The target was the terminase from Gemella, possibly just one domain of it: MKKFLLEKINQPDNILEIEKVNRYMQFVELIAKLKQDIKKQGVTIVVENGSQSYIKTHPAIAEISKLNTSMLAIERTWNFKVDYIEDINDDDLI

The starting binder was a nanobody, numbered sequentially along its chain: QVQLQESGGGLVQPGGSLRLSCAASGDVSSIFPVGWYRQSPGKQRELVATIFHMGATNHVYSVKGRFTISRENAKNAWYLQMNSLKPEDTGVYYCHAVTFSDEESWGQGTQVTVSS

Backbone model:
């Protein structure tokens, strides 16, 4: 994913575009870890506070939703370059 | 490893419609992004449309408003709805996918012919 995105975005030498790709990939990794926590703990958890207990939604669900929104915002900024697979030239080299 | 299979190509008259389908199999849990490319006779393979992991889409200018890329995550499939077809849309259409590990996969292609 990361290598493909860096090669195909419109402005691959722009530091801000590179930072967006890095941030996007960090969000992908974080979502995977949060999903693993939900798989282990369930979509609801029991919270105990002294003699009380109650059921709440797993906090990771809200965090995944925020990350999905942030990833979508990044995706909306991307346009891919034209692919020159059959006519390899200096445009494939930086 | 991801395998891609296109379908839905054929012969159609100008102004007609076709819907291309791409089905993914193998290790499909990490396919992102996905797109459609086409190759006209004597020309380079060109991007037509892309759909990203979270659902943002991009269409090249020549097909904007006529073609629509979509995805059905439950079936590991994506589609290209082609309306108002023109002779210049004739070519072999390929689906394309990239995994999180930078593995690229191409389908074998499906022929689209727009002819009166």
């Amino acid at each position: 994913m990361k290598k493909f995105l860096l090669e195909k975005i419109n402005q691959p030498d722009n530091i801000l575009e590179i930072e967006k790709v890095n941030r996007y990939m960090q969000f992908v990794e974080l979502i995977a870890k949060l999903k693993q926590d939900i798989k282990k703990q369930g979509v609801t958890i029991v919270v105990e506070n002294g003699s009380q207990s109650y059921i709440k939604t797993h906090p990771a669900i809200a965090e995944i939703s925020k990350l999905n929104t942030s990833m979508l915002a990044i995706e909306r900024t991307w346009n891919f370059k034209v692919d020159y697979i059959e006519d390899i030239n200096d445009d494939d080299l930086i | 490893q991801v395998q891609l299979q296109e379908s839905g190509g054929g012969l159609v008259q100008p102004g007609g419609s076709l819907r291309l389908s791409c089905a993914a199999s193998g290790d499909v849990s990490s396919i992102f992004p996905v797109g459609w490319y086409r190759q006209s006779p004597g020309k380079q393979r060109e991007l037509v449309a892309t759909i990203f992991h979270m659902g943002a889409t991009n269409h090249v200018y020549s097909v904007k408003g006529r073609f629509t890329i979509s995805r059905e995550n439950a079936k590991n499939a994506w589609y290209l709805q082609m309306n108002s077809l023109k002779p210049e849309d004739t070519g072999v259409y390929y689906c394309h996918a990239v995994t999180f590990s930078d593995e690229e996969s191409w389908g074998q292609g499906t022929q689209v012919t727009v002819s009166s």

All structures here, and all verdicts on binding drawn from them, were computed rather than measured.

The first candidate put arginine in place of both Phe52 and Ser101 in the nanobody. It came out far behind the starting design, our initial reference, with no reliable predicted pose. Phe52, in CDR2, had rested against the target's Glu75, Trp78 and Phe80, a largely aromatic patch that probably suited a charged side chain poorly.

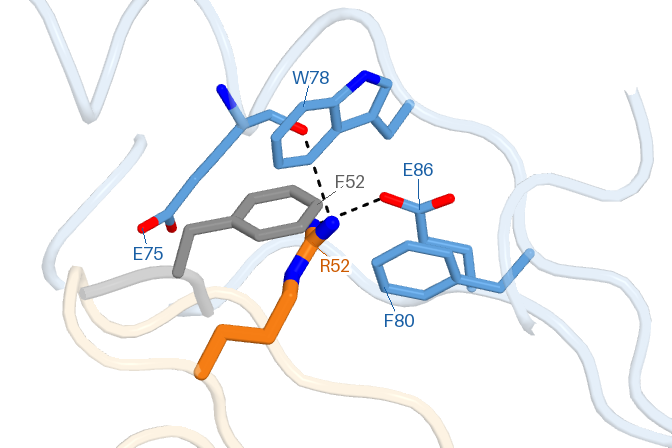
Arginine in place of Phe52 near the target's Glu75, Trp78 and Phe80, with the old side chain gray, the new one orange and target residues blue. Here and below, any dashes link polar atoms that lie close in one sampled model; a bond that most other predictions lack is treated as absent in the text.

Next came methionine in place of Val98 and Ser101, and tryptophan in place of Phe100, all in CDR3. The prediction put this behind the reference. Trp100 still touched the target's Met1 and Val28 but lost the backbone hydrogen bond to Met1, and the binder's Asp102 lost part of its hold nearby. The added bulk may have displaced the loop.

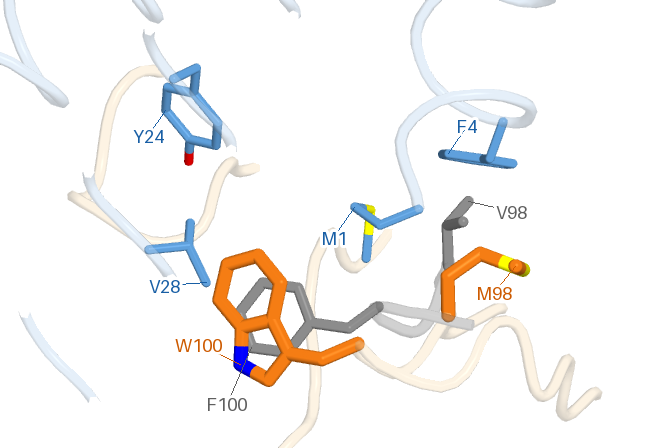
Tryptophan in place of Phe100 and methionine in place of Val98, with the target's Met1, Phe4 and Val28.

With threonine in place of Pro33, glycine in place of Met54 and glutamine in place of Glu104, the prediction was about level, and the reference stayed. Gly54 gave up methionine's packing along the target helix from Asn68 to Glu75 but kept its backbone hydrogen bond to Glu75. A large side chain there seemed dispensable.

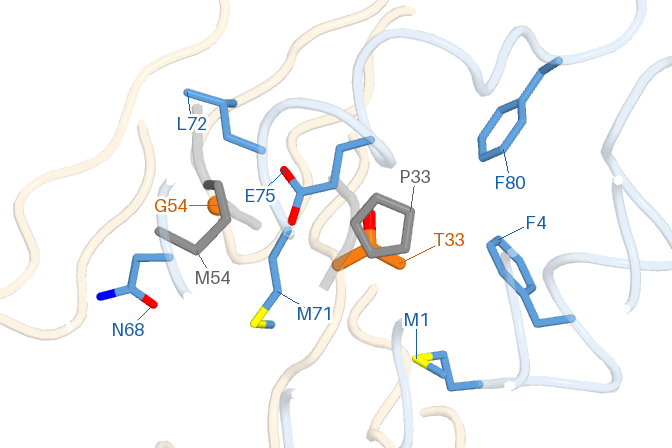
Glycine in place of Met54 and threonine in place of Pro33, with target residues including Phe4, Leu72 and Glu75.

Arginine in place of Pro33, glutamine in place of Phe52 and glycine in place of Ser101 came out far behind, without a dependable pose. Pro33 in CDR1 and Phe52 had both leaned on the target's Phe80, so polar replacements plausibly spoiled a shared hydrophobic contact.

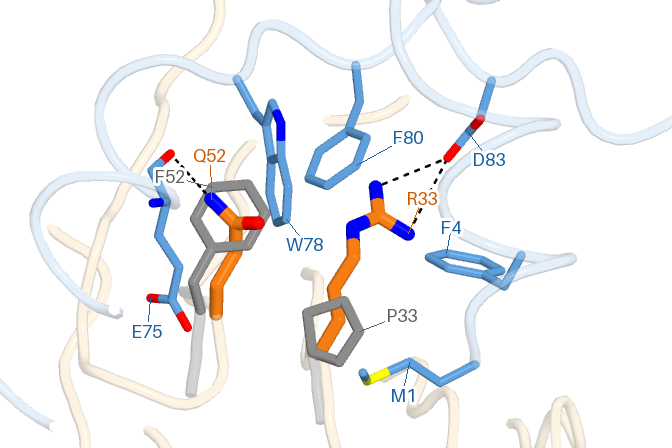
Glutamine in place of Phe52 and arginine in place of Pro33, with the target's Phe4, Trp78 and Phe80.

Proline in place of Phe52, with arginine in place of Ser101, fell far behind in the prediction and found no convincing placement. Ser101 had only grazed the target's Met1, which made the lost aromatic ring the likelier cause.

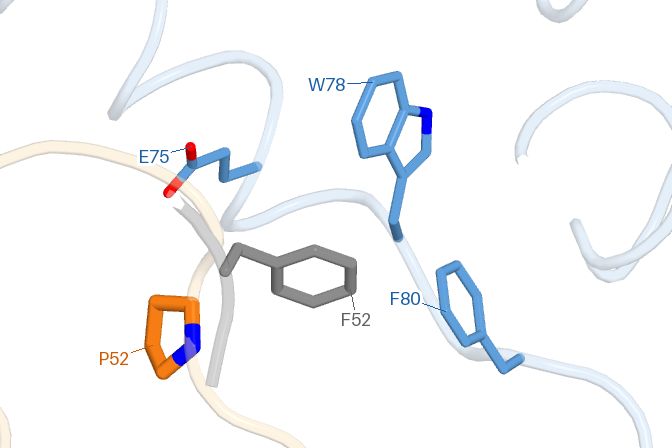
Proline in place of Phe52, laid onto the reference pose beside the target's Glu75, Trp78 and Phe80.

The next candidate had leucine in place of Met54, proline in place of Val98 and lysine in place of Ser101. It came out far behind, its pose uncertain. Val98 had packed against the target's Phe4, and proline, which cannot donate a backbone hydrogen bond, might have distorted CDR3.

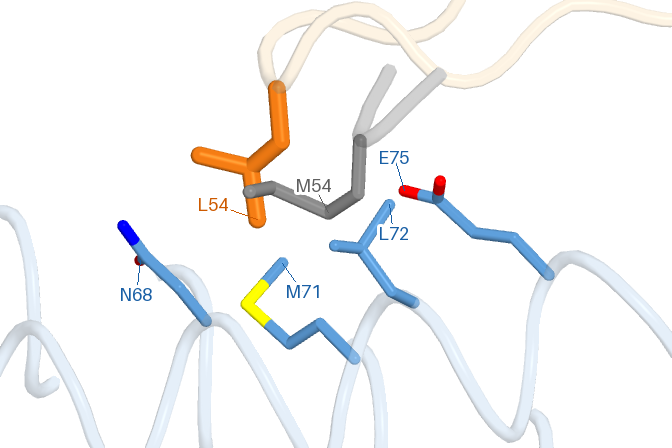
Leucine in place of Met54, with the target's Asn68, Met71, Leu72 and Glu75.

Serine in place of Phe52 and Thr99, with valine in place of Gly55, landed far behind and could not be placed reliably. Besides losing the ring, it added bulk where the backbone of Gly55 had bonded to the target's Glu75, perhaps crowding that turn.

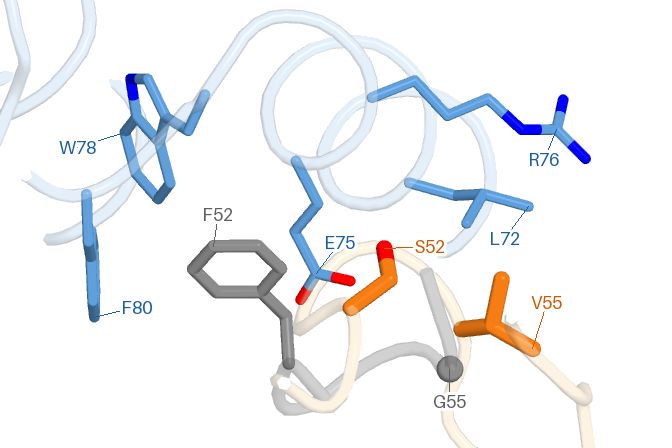
Serine in place of Phe52 and valine in place of Gly55, laid onto the reference pose near the target's Glu75 and Phe80.

For valine in place of Met54 and Asp102, plus tryptophan in place of Ala56, the prediction was far behind, with no trustworthy pose. Ala56 had sat against the target's Glu75 and Arg76, possibly too closely for tryptophan. Valine also could not make Asp102's hydrogen bonds to the backbone of the target's Met1, Lys3 and Phe4.

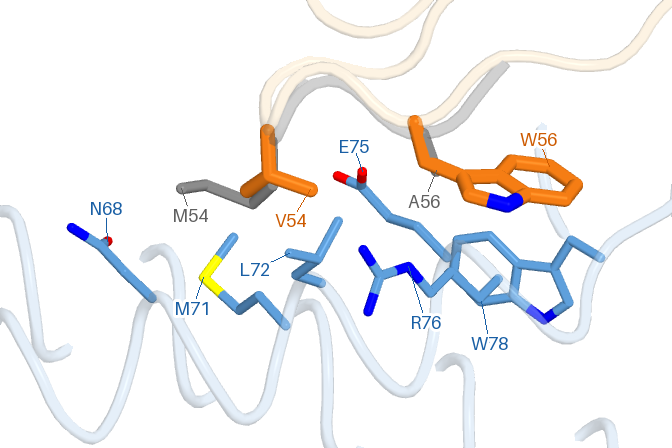
Tryptophan in place of Ala56 and valine in place of Met54, laid onto the reference pose near the target's Leu72, Glu75 and Arg76.

Then came leucine in place of Phe32, tyrosine in place of His53 and glutamine in place of Met54. This came out ahead in the prediction and became the reference. Gln54 kept methionine's packing, and its amide added a hydrogen bond to the target's Asn68. Tyr53 gained contact with the target's Met71, and Leu32 with its Val28. Any of these could have helped.

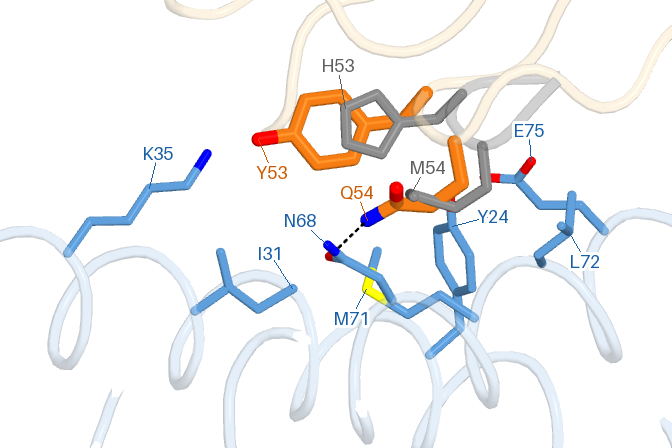
Glutamine in place of Met54 and tyrosine in place of His53, with the target's Asn68, Met71, Leu72 and Glu75.

Leucine in place of Asn58 and tyrosine in place of Phe100 moved ahead in the prediction, and both were carried forward. Asn58 had hydrogen-bonded to the target's Trp78 backbone and Asn79, whereas leucine packed against Asn79 and Phe80. Tyr100 kept the backbone bond to the target's Met1 but lost contact with Glu29. Covering Phe80 may have been worth more than the polar bonds.

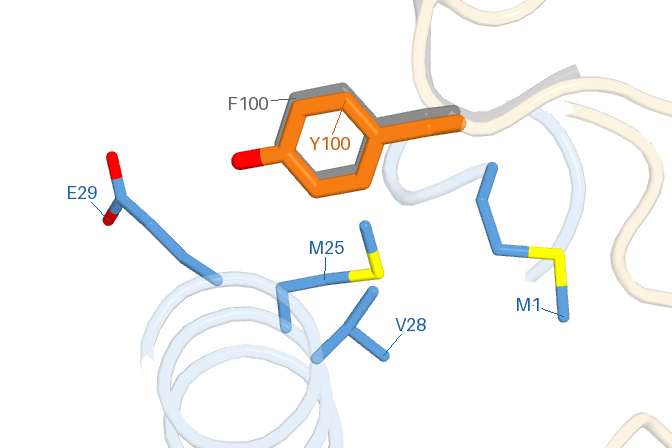
Tyrosine in place of Phe100, with the target's Met1, Met25, Val28 and Glu29.

A candidate with tryptophan in place of Pro33 and histidine in place of Ala56 came out far behind, lacking a credible pose. Both small residues had lain directly against the target, Pro33 on Met1 and Phe4, and Ala56 on Glu75 and Arg76. Large rings probably did not fit.

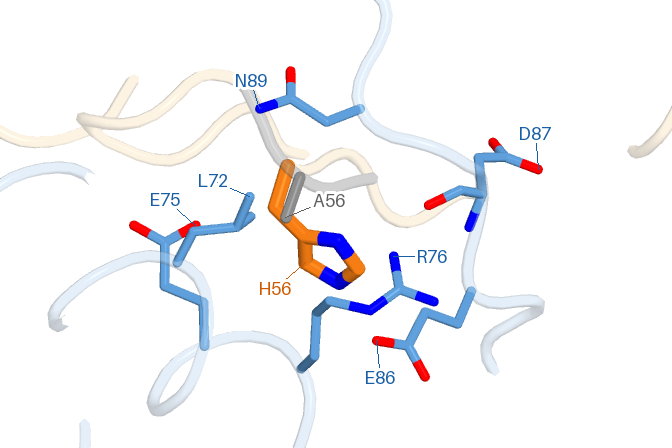
Histidine in place of Ala56, with the target's Leu72, Glu75 and Arg76.

Lysine in place of Leu32, tyrosine in place of Phe52 and valine in place of Tyr100 trailed far behind in the prediction, with no settled pose. Leu32 and Tyr100 had both covered the target's hydrophobic Val28, which a charge and a shorter side chain might do poorly. The effect of the extra hydroxyl at 52 could not be separated out.

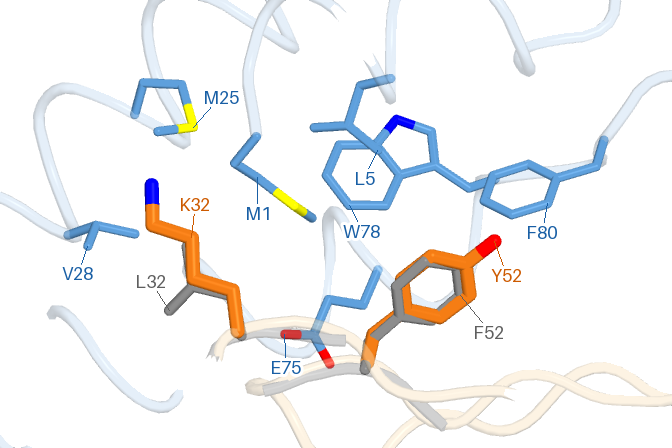
Tyrosine in place of Phe52 and lysine in place of Leu32, laid onto the reference pose with the target's Met1, Val28 and Phe80.

With tyrosine in place of Leu32, arginine in place of Tyr53 and phenylalanine in place of Gly55, the design came out far behind and its position was unresolved. Tyr53 and Gly55 had both offered backbone hydrogen bonds to the target's Glu75, and a ring at 55 could have pushed them out of reach.

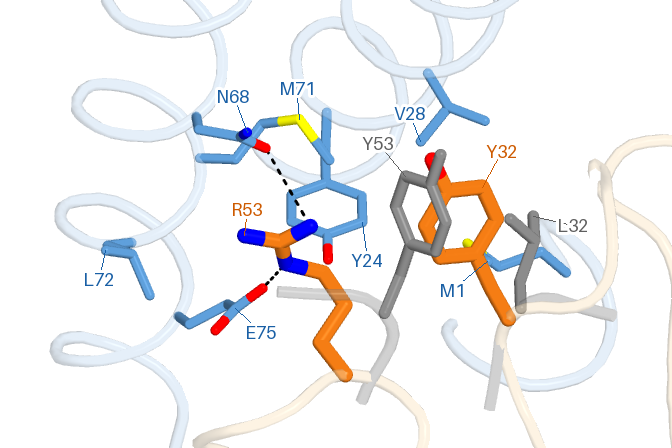
Arginine in place of Tyr53 and tyrosine in place of Leu32, with the target's Met1, Val28, Met71 and Glu75.

Aspartate in place of Pro33, isoleucine in place of Leu58 and glutamine in place of Glu104 came out far behind, with no firm pose. Glutamine removed a negative charge near the target's Glu7, but aspartate put one by its hydrophobic Met1 and Phe4, plausibly at greater cost.

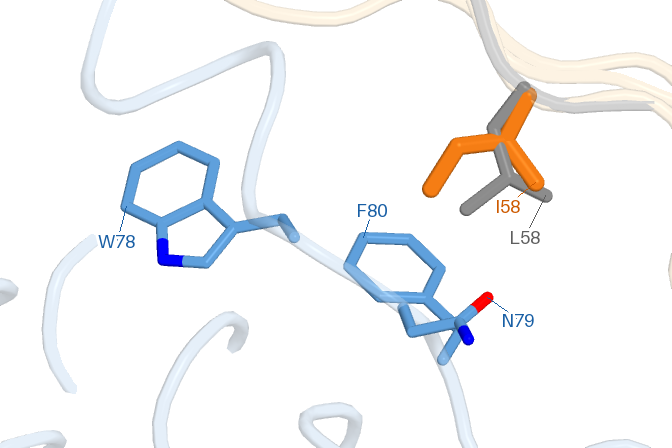
Isoleucine in place of Leu58, laid onto the reference pose beside the target's Trp78, Asn79 and Phe80.

The prediction left valine in place of Thr50, leucine in place of Gln54 and histidine in place of Ala56 far behind, without a reliable pose. Thr50 had touched the target's Phe80, and leucine could not reproduce Gln54's bond to the target's Asn68. Since earlier designs had managed without that bond, crowding at 56 seemed the stronger suspect.

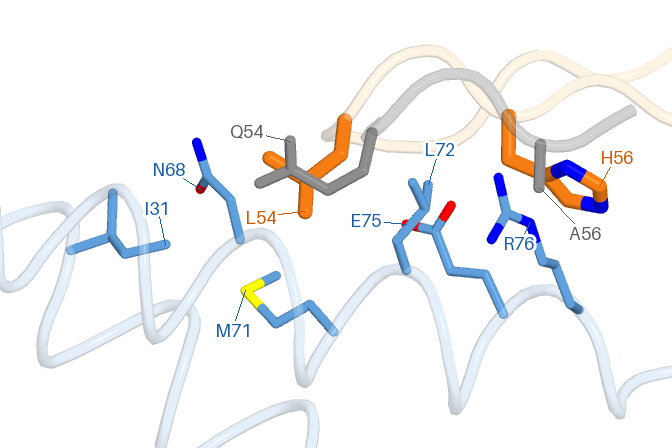
Leucine in place of Gln54 and histidine in place of Ala56, with the target's Asn68, Glu75 and Arg76.

Methionine in place of Gln54, valine in place of Leu58 and asparagine in place of Asp102 came out behind the reference. Met54 lost the bond to the target's Asn68, and the shorter Val58 no longer reached its Asn79 or Phe80. Asn102 kept bonds to the backbone of the target's Met1 and Phe4 but not Lys2 and Lys3, suggesting that a carboxylate suited this helix end better.

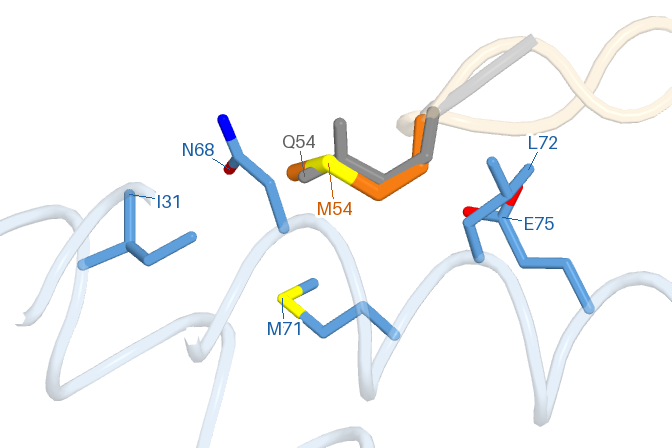
Methionine in place of Gln54, with the target's Asn68, Met71, Leu72 and Glu75.

Serine in place of Leu58, lysine in place of Tyr100 and alanine in place of Asp102 fell far behind, and the modelled pose was doubtful. These replacements removed the side chains that had covered the target's Phe80, Met25 and Val28 and capped its first helix, probably too much to lose together.

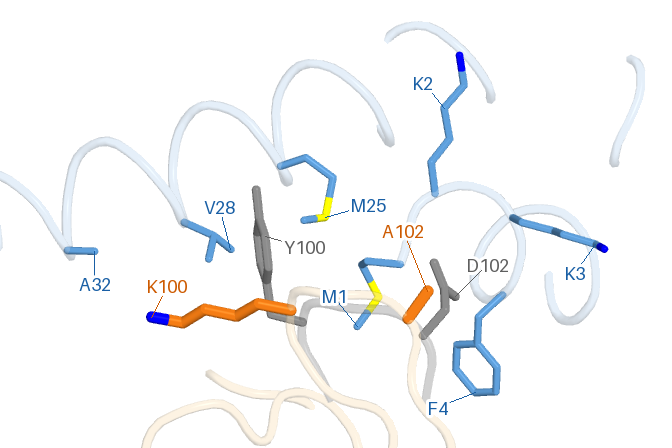
Alanine in place of Asp102 and lysine in place of Tyr100, with the target's Met1 to Phe4, Met25 and Val28.

Another candidate carried isoleucine in place of Phe52, valine in place of Gly55 and arginine in place of Ser101. It came out far behind in the prediction, and the binder shifted. Ile52 left the target's Glu75 and Trp78 for Leu5, while keeping Phe80, and both Val55 and Tyr53 lost their backbone bonds to Glu75. New contacts with the target's Lys8 and Ile85 apparently did not compensate.

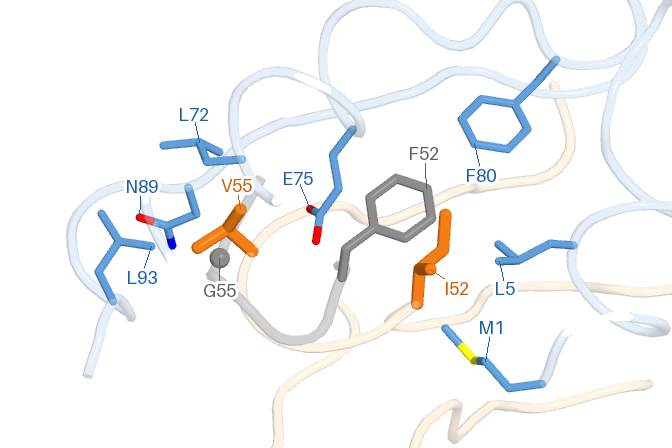
Isoleucine in place of Phe52 and valine in place of Gly55, with the target's Leu5, Leu72, Glu75 and Phe80.

Phenylalanine in place of Leu32 and Tyr100, with alanine in place of Pro33, came out ahead and became the reference. Phe32 now met the target's Met1, Leu5, Tyr24 and Trp78, whereas in the starting design it had touched only Met1. Phe100 packed on the target's Met1 and Val28. Ala33 made no lasting contact, but may have let the neighboring ring settle deeper.

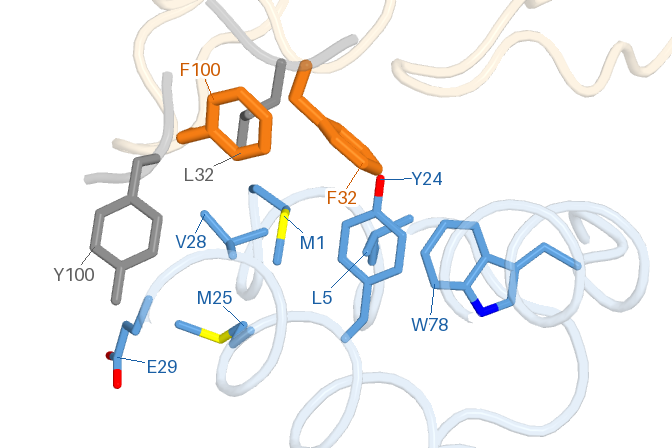
Phenylalanine in place of Tyr100 and Leu32, with the target's Met1, Leu5, Tyr24, Val28 and Trp78.

That candidate was the best overall, far ahead of the start in the prediction and with a confidently modelled interface. It differed from the start by Ala33, Tyr53, Gln54 and Leu58: QVQLQESGGGLVQPGGSLRLSCAASGDVSSIFAVGWYRQSPGKQRELVATIFYQGATLHVYSVKGRFTISRENAKNAWYLQMNSLKPEDTGVYYCHAVTFSDEESWGQGTQVTVSS

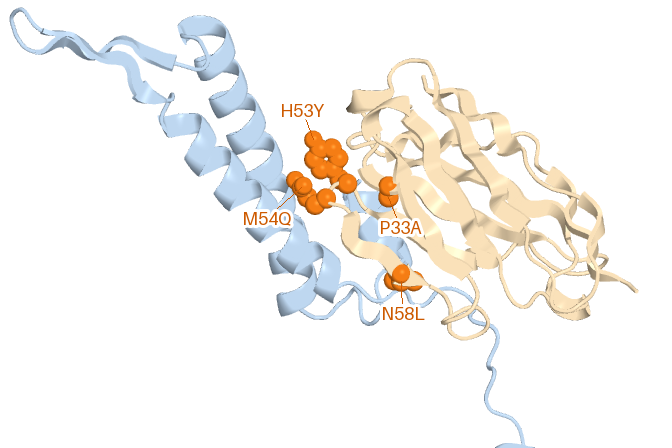
The final complex, with the target pale blue, the binder pale orange and side chains that differ from the start as orange spheres.

So what did this target want? Replacements always came in groups, so the lessons for single positions remained inferences. The predictions favored hydrophobic cover from the binder: Phe52 and Leu58 around the target's Phe80, supported by Leu47 and Thr50; Phe32 between its Met1, Leu5, Tyr24 and Trp78; His96 and Val98 on its Phe4; and phenylalanine or tyrosine at 100 over its Val28.

They also favored keeping the polar anchors. The backbone of binder residues 53 to 56 held the target's Glu75, with Tyr53 against its Met71 and Gln54 bonded to its Asn68. The backbone of binder residues 99 and 100 paired with the target's Met1, while Asp102 capped the helix beginning there.

What the predictions suggested avoiding was replacing Phe52 or Asp102, enlarging Gly55 or Ala56, shortening Leu58, or putting bulk or charge at binder position 33.